Mutating a minibinder against a DHHA1 domain-containing protein

The starting design was a helical minibinder of 73 residues, set against a DHHA1 domain-containing protein from Verrucomicrobiae. All structures and binding changes described here were computed, not observed.

Target sequence: MNFVDATSPATGQIVYEIIQELGLSLPVGSRDAIYVAVSTDTGSFQYESTTANTYRMAADLVDRGLLVGEINAKTYDNHPYRRIELMRELLNTLELKADGKIAHWEMLDATREQLALQPEDSEGLIDMIRAIQGVQVAVFFEELPGGKIRVSMRSKDRSLNVCDVASFFGGGGHALAAGIRMSGPLADAKQKVLDSLQQALDTTNS

Starting design: MEFKFSSSNSSSREKKLLEELLIRYQSFKKRRPFGHGSYIHIKAFKIIVEELAKKYGMDKESVDEVIKLIEEQ

Predicted starting complex, target first:
């Protein structure tokens, strides 16, 4: 498998490697933050951006006293109740398209206000619908204040490169995780993005 | 975006580290579109910068400038 070039490693891994290359010591607070940054950026070591060096770095952090259970509790098991309320609202909008290959859900600006959401409350929820059997891409449409739409896309695997789709709309990201910021209204943004994903799936499956 | 340290008080190695961190952060930002959901990752990177600055006594003006760039998304 050739990951030589186009996909950058997780930013926390880059920081770790710079510190090592320069022969500097690693502060305890940075140890924990590097682990969290790499864990979240790799989908808890599930995405293909995870390399052998990623695991060697994590092993070294544990050797340096990283308490993985405590860090994970603070990172993953510490979500406010409003995040669960958001999940319920997202599930109510969930739709499948393209014979179950596209899963998408949405958040209205009114929902953000009603639940008093913080920006981080939606982070990671899209992975739930990407995990649906048969889904090849998950899409999260977000109404933002001012009428803009934020679109987040997560591909199941490299058979569909979501960065290519995002780039068509002026967005970007990685092959498995990409985003767009585009004009509203929501219905128009959904039509454009879902049509583009359908076309990309048709080309890939031909 | 180009960044230069405004103070000569920082040690050469620590200044080089901060410069390298900034270069890598700007490369990362180019690959992540505005409004992309990565808030916990950005917060972790900010902590890394702050802890290294504290450990190595980096120039406060330079550190504040890097933190400002991180927070601008």
């Amino acid at each position: 498998m050739n990951f030589v070039d186009a996909t950058s490693p997780a930013t926390g891994q880059i920081v770790y490697e710079i510190i090592q290359e320069l022969g500097l010591s690693l502060p305890v607070g940075s140890r924990d933050a590097i682990y969290v940054a790499v864990s979240t950026d790799t989908g808890s070591f599930q995405y293909e951006s995870t390399t052998a060096n990623t695991y060697r770095m994590a092993a070294d952090l544990v050797d340096r006293g990283l308490l993985v259970g405590e860090i994970n509790a603070k990172t993953y098991d510490n979500h406010p109740y409003r995040r669960i309320e958001l999940m319920r609202e997202l599930l109510n909008t969930l739709e499948l398209k393209a014979d179950g290959k596209i899963a998408h859900w949405e958040m209205l600006d009114a929902t953000r206000e009603q639940l008093a959401l913080q920006p981080e409350d939606s982070e990671g929820l899209i992975d739930m619908i990407r995990a649906i059997q048969g889904v090849q891409v998950a899409v999260f449409f977000e109404e933002l204040p001012g009428g803009k739409i934020r679109v987040s896309m997560r591909s199941k695997d490299r058979s569909l490169n979501v960065c290519d789709v995002a780039s068509f709309f002026g967005g970007g990201g990685h092959a498995l995780a990409a985003g767009i910021r585009m004009s509203g209204p929501l219905a128009d943004a959904k039509q454009k993005v879902l049509d583009s994903l359908q076309q990309a799936l048709d080309t890939t499956n031909s | 975006m180009e960044f230069k340290f405004s103070s000569s008080n920082s040690s050469s190695r620590e200044k080089k580290l901060l410069e390298e961190l900034l270069i890598r952060y700007q490369s990362f930002k180019k690959r992540r579109p505005f409004g992309h959901g990565s808030y916990i990752h950005i917060k972790a990177f900010k902590i890394i910068v702050e802890e290294l600055a504290k450990k190595y006594g980096m120039d406060k003006e330079s550190v504040d400038e890097v933190i400002k760039l991180i927070e601008e998304q």

The binder's first helix laid L17, E20, L21, R24 and F28 along a largely hydrophobic stretch of the target, from T11 to L24. Its second helix ran from Y39, beside target P119 and E123, past target D41 and A33, to Y56, which hydrogen-bonded to target S25. Each variant was made from the best design so far, called the template.

Under L17A and R24I together, predicted affinity moved downward. Binder L17 had rested on target L22 and L24, and binder R24 on target I14 and I18. Shortening both probably removed useful packing, but the variant could not be placed reliably, and neither mutation could be blamed alone.

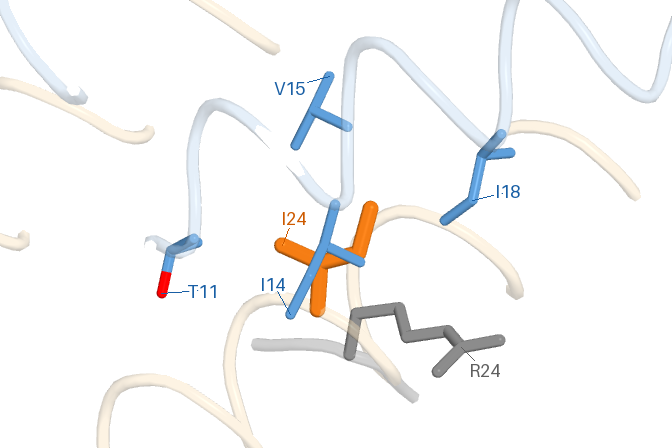
R24I laid onto the template's pose near target T11, I14, V15 and I18, with the old side chain gray, the new one orange and target residues blue. Only one of the repeated predictions is pictured each time, with dashes for its possible hydrogen bonds; the text goes by what most predictions agree on, which may be fewer bonds.

With E20K and Y56A installed, the design was predicted to be an inferior binder. Binder E20 had lain against target I18, while Y56 had covered target L24 and hydrogen-bonded to S25. No dependable pose emerged. The charge reversal, the loss of the tyrosine's ring and hydroxyl, or both could have been responsible.

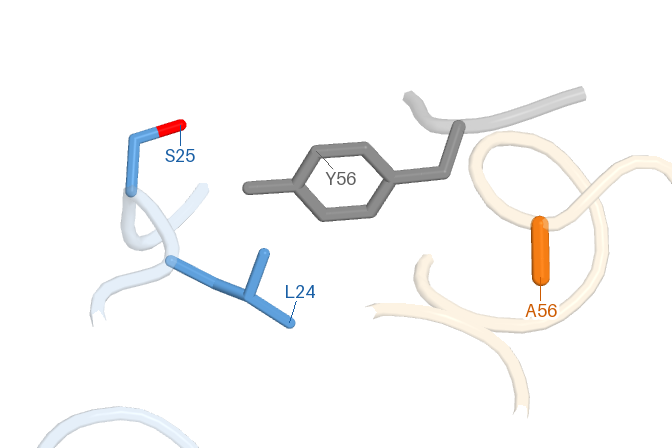
Y56A laid onto the template's pose, beside target L24 and S25.

With L17V and I47V, the modelled binder gripped the target about the same, so the template stayed. Binder V17 only grazed target I18 and L22, whereas V47 kept target A33 and added G29. Binder Y39 and I40 lost packing on target P119 and T40. Smaller branched side chains seemed tolerable, although a gain may have masked a loss.

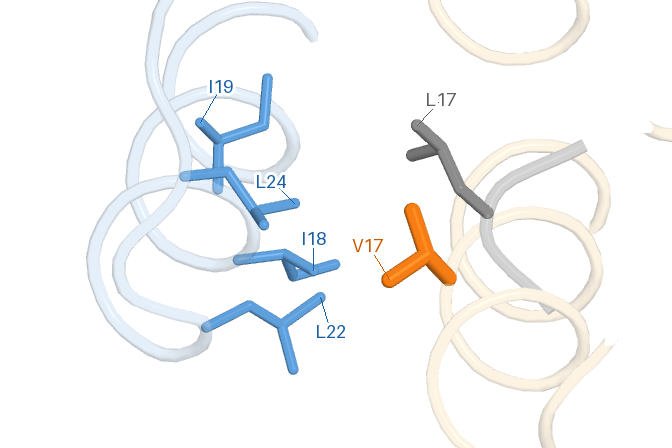
L17V among target I18, I19, L22 and L24.

Under L52W, computed affinity fell. Binder L52 had fitted against target I19 and P27, and the variant had no reliable placement. Tryptophan is also hydrophobic, but its double ring was probably too bulky for that space.

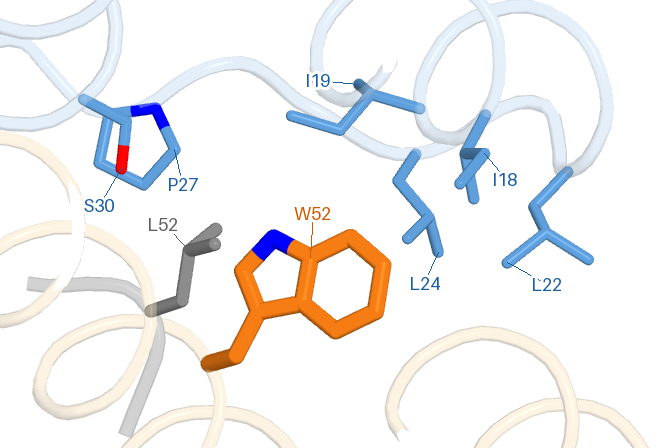
L52W with nearby target residues, including I19, L24 and P27.

With K55E installed, the design was predicted to be a superior binder, and it became the template. The lysine had simply leaned on target P27. The glutamate kept that contact and also hydrogen-bonded to target S25, a suitable partner for a carboxylate. Binder L17 gained packing against target I18 and I19, and binder L52 against target S30, suggesting that this end of the interface had seated more closely.

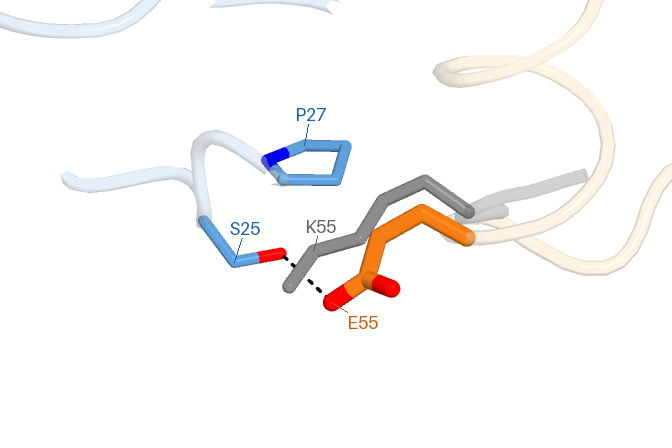
K55E beside target S25 and P27.

With Y25F, the predicted grip was about the same, and the mutation was not kept. Neither ring made steady contact with the target in this pose, which may explain why removing the hydroxyl mattered little.

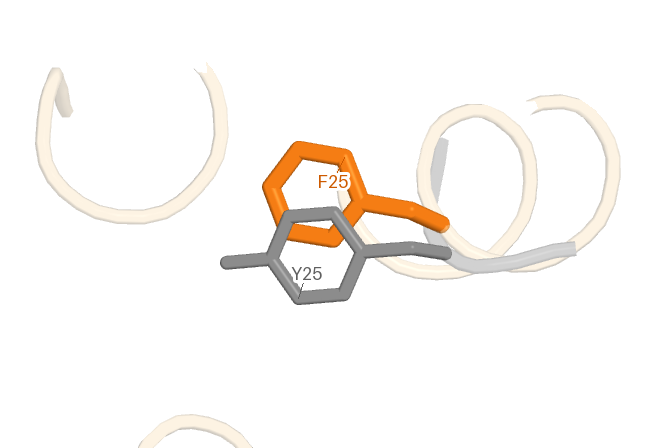
Y25F, with no target residue near enough to draw.

Under F28L, predicted affinity did not move appreciably, and F28 stayed. The phenylalanine had only brushed target D41 in this template. Leucine settled against target T11, while binder L52 lost target S30, apparently an even trade.

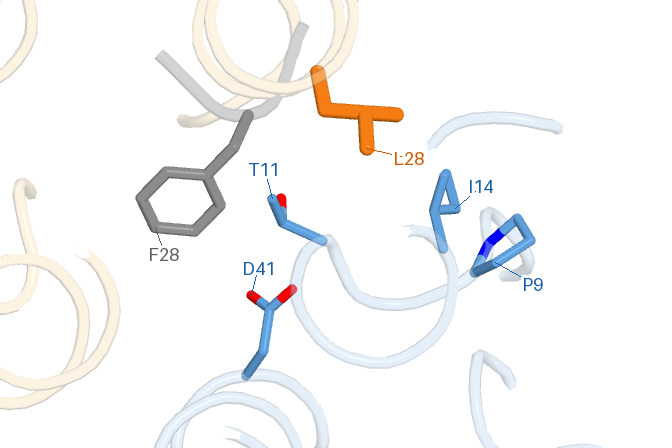
F28L near target P9, T11, I14 and D41.

With E51Y installed, the computed result was an inferior binder. Binder E51 had sat close against target G29 and S30, and the variant found no convincing pose. A small, partly polar patch like this probably suited a flexible carboxylate better than a broad ring.

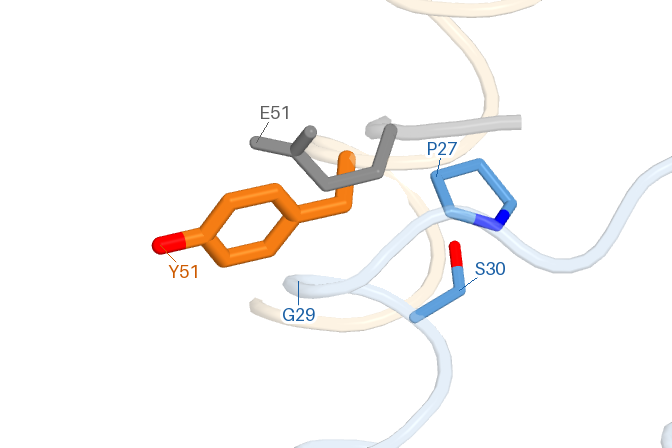
E51Y beside target P27, G29 and S30.

With L18R, the binder was predicted to grip the target far better, and this variant became the template. Neither leucine nor arginine touched the target steadily, but the pose shifted. Binder K16 gained packing on target L22, and binder L21 and R24 on target I18. Meanwhile, binder L17 left target I18 and I19, and R13 lost its hydrogen bond to the target L22 backbone. The benefit was presumably indirect, since contacts at the mutated position did not explain it.

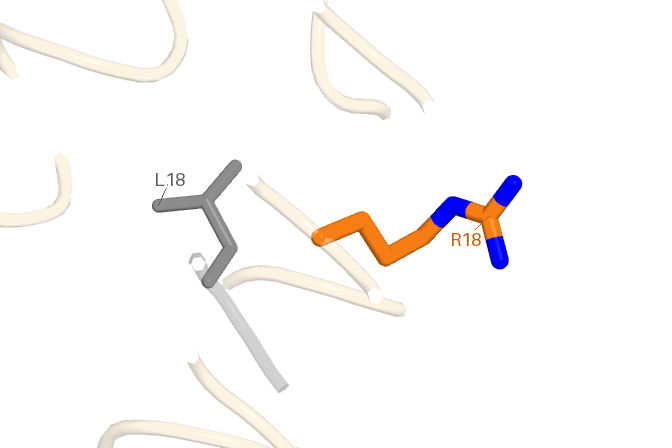
L18R, with no target residue close enough to show.

Under L17M, predicted affinity moved sharply downward. Binder L17 had rested on target L24 in the new template, and the variant could not be positioned with confidence. Methionine is similarly hydrophobic but longer and unbranched, so the result suggested that shape mattered here.

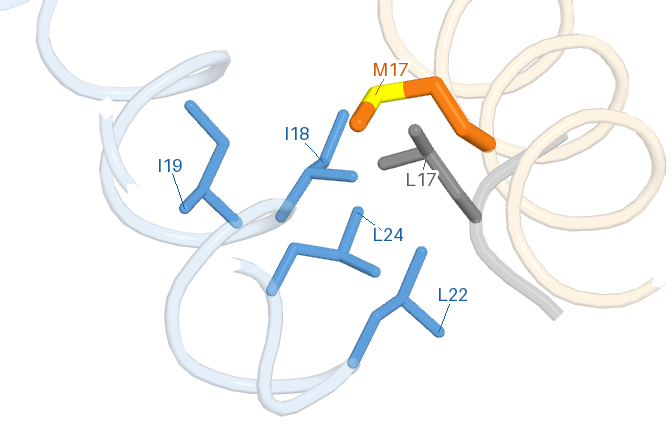
L17M among target I18, I19, L22 and L24.

With L17F installed, the design was modelled as a far inferior binder. The ring kept target L24 and reached V15 and I18. However, binder Y25, which by now engaged the target, lost its packing on target I14 and its hydrogen bonds to the backbone of T11 and V15. The larger side chain may have gained local contacts by levering the helix out of place.

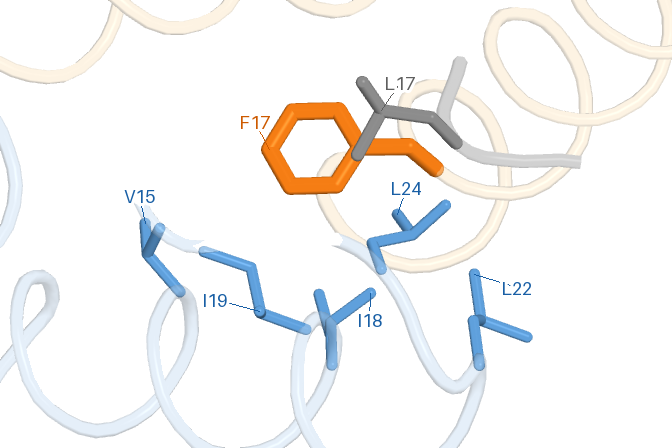
L17F with surrounding target residues, including V15, I18 and L24.

With H41T, the binder gripped the target better in the prediction, and the mutation was carried forward. Histidine had hydrogen-bonded to target T11 and lain against T11, A37 and D41. Threonine still touched target T11 and D41, but made its hydrogen bond to D41. A compact hydroxyl donor plausibly suited that carboxylate. Binder I48 also gained target S30, although binder R32 lost a salt bridge to target D41 and binder F28 left target T11.

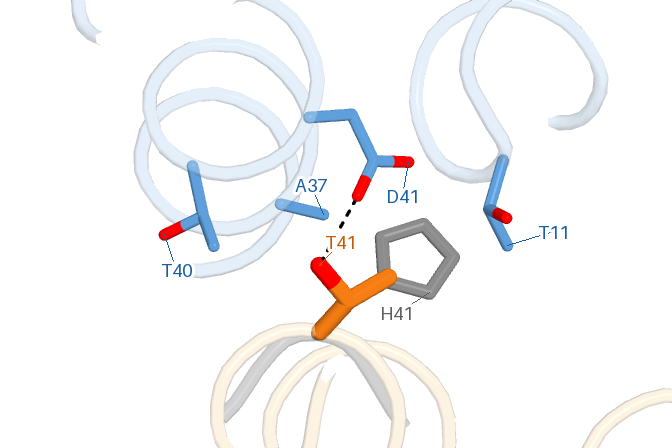
H41T beside target T11, A37, T40 and D41.

Under L17R, computed affinity dropped steeply. The leucine's contact with target L24 gave way to a complex with no trustworthy pose. A long, charged side chain was probably a poor match for that nonpolar patch.

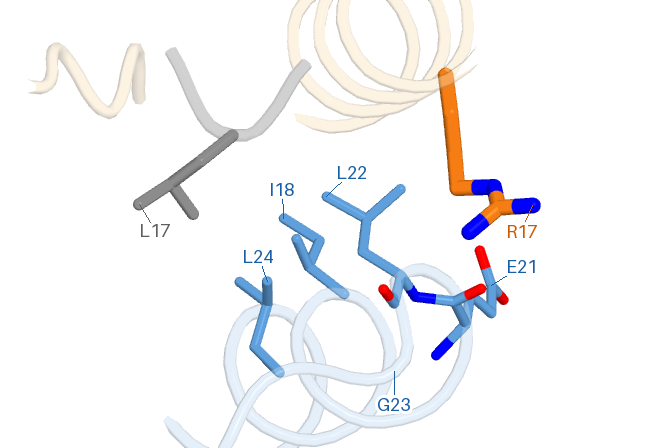
L17R laid onto the template's pose, near target I18, E21, L22 and L24.

With R32Q and I40T installed, the design was predicted to be a superior binder, and both entered the template. Binder R32 had only skimmed target S8 and H174, whereas Q32 packed against H174. The binder's new T40 retained the isoleucine's contact with target T40 and added side-chain and backbone hydrogen bonds to target E123. Elsewhere, binder F34 met target G171, and binder E72 formed salt bridges with target R150 and R181. The added polar pairing probably helped, but neither mutation was tested alone.

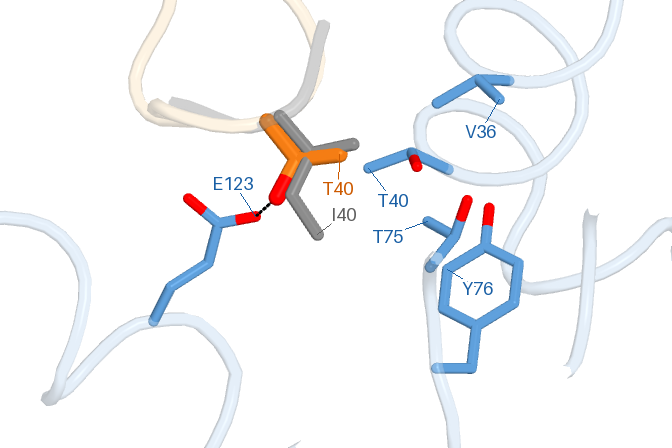
I40T with neighboring target residues, including V36, T40 and E123.

With L17K, the modelled binder gripped the target far worse. Lysine left target L24 for L22, hydrogen-bonding to its backbone. The pose shifted and some contacts formed elsewhere, but binder K16 and E20 lost their packing on target L22 and I18. The new hydrogen bond apparently could not replace the leucine's hydrophobic fit.

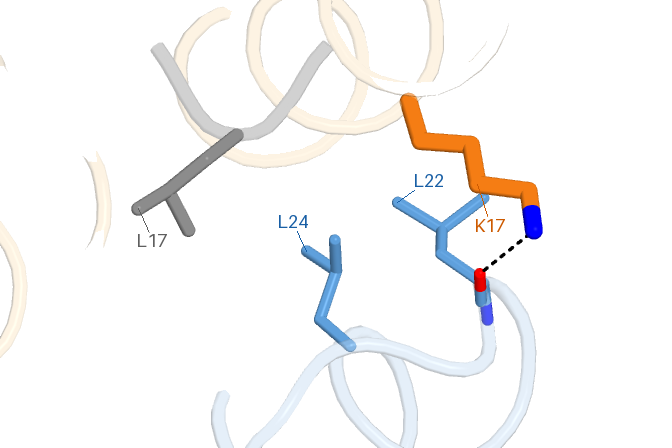
L17K beside target L22 and L24, with the old binder laid onto the new pose.

Under F45A, predicted affinity moved far downward. The phenylalanine had covered target T11, which alanine scarcely reached. Binder Y25 also lost its hydrogen bond to target V15, F34 its contact with target G171, and E72 its salt bridge to target R150. Such scattered losses suggested that the ring helped hold the wider interface in place.

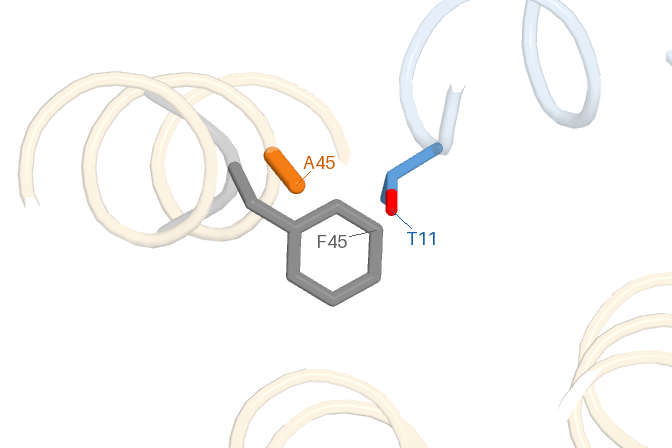
F45A beside target T11.

With T41R installed, the prediction was for an inferior binder. Threonine had touched target T11 and A37 while hydrogen-bonding to D41. Arginine made a salt bridge with target D41 but gave up the other contacts, and binder E72 lost its salt bridges to target R150 and R181. The charge was complementary, but the side chain was probably too long for the site.

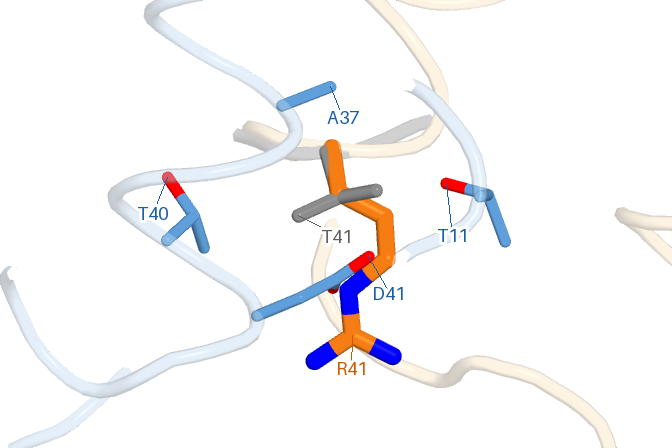
T41R beside target T11, A37, T40 and D41.

The best design carried L18R, R32Q, I40T, H41T and K55E. It was predicted to bind far better than the starting design, with a confidently modelled interface.

Final design: MEFKFSSSNSSSREKKLREELLIRYQSFKKRQPFGHGSYTTIKAFKIIVEELAKEYGMDKESVDEVIKLIEEQ

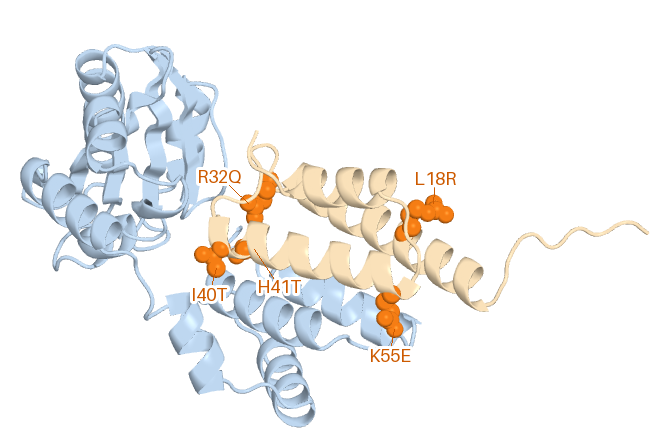
The final complex, with the target pale blue, the binder pale orange and the side chains that differ from the start as orange spheres.

Overall, the predictions favored closely fitted hydrophobic side chains along the target's nonpolar face. Binder position 17 did best with a compact, branched aliphatic residue: leucine against target L24, with valine tolerated in an early double mutant. Leucine at 52 suited target I19 and P27, and phenylalanine at 45 suited target T11. Binder R24 and Y56 also carried contacts, though each was changed only alongside another mutation. Binder Y25 hydrogen-bonded to the target backbone in the final pose, so its earlier tolerance of phenylalanine may no longer apply.

At the polar sites, the predictions favored threonine at binder 41 facing target D41, and threonine at 40 facing target E123 together with glutamine at 32 by target H174. They also favored glutamate at binder 51 beside target G29 and S30, and a pose that let binder E72 reach target R150 and R181. Arginine at 18 and glutamate at 55 each improved predicted binding, although neither held a steady target contact in the final complex. The changes to avoid were long, aromatic or charged side chains at 17, bulky rings at 51 and 52, truncation at 45 and arginine at 41. A new local contact was a poor guide to predicted affinity when it came at the cost of the surrounding interface.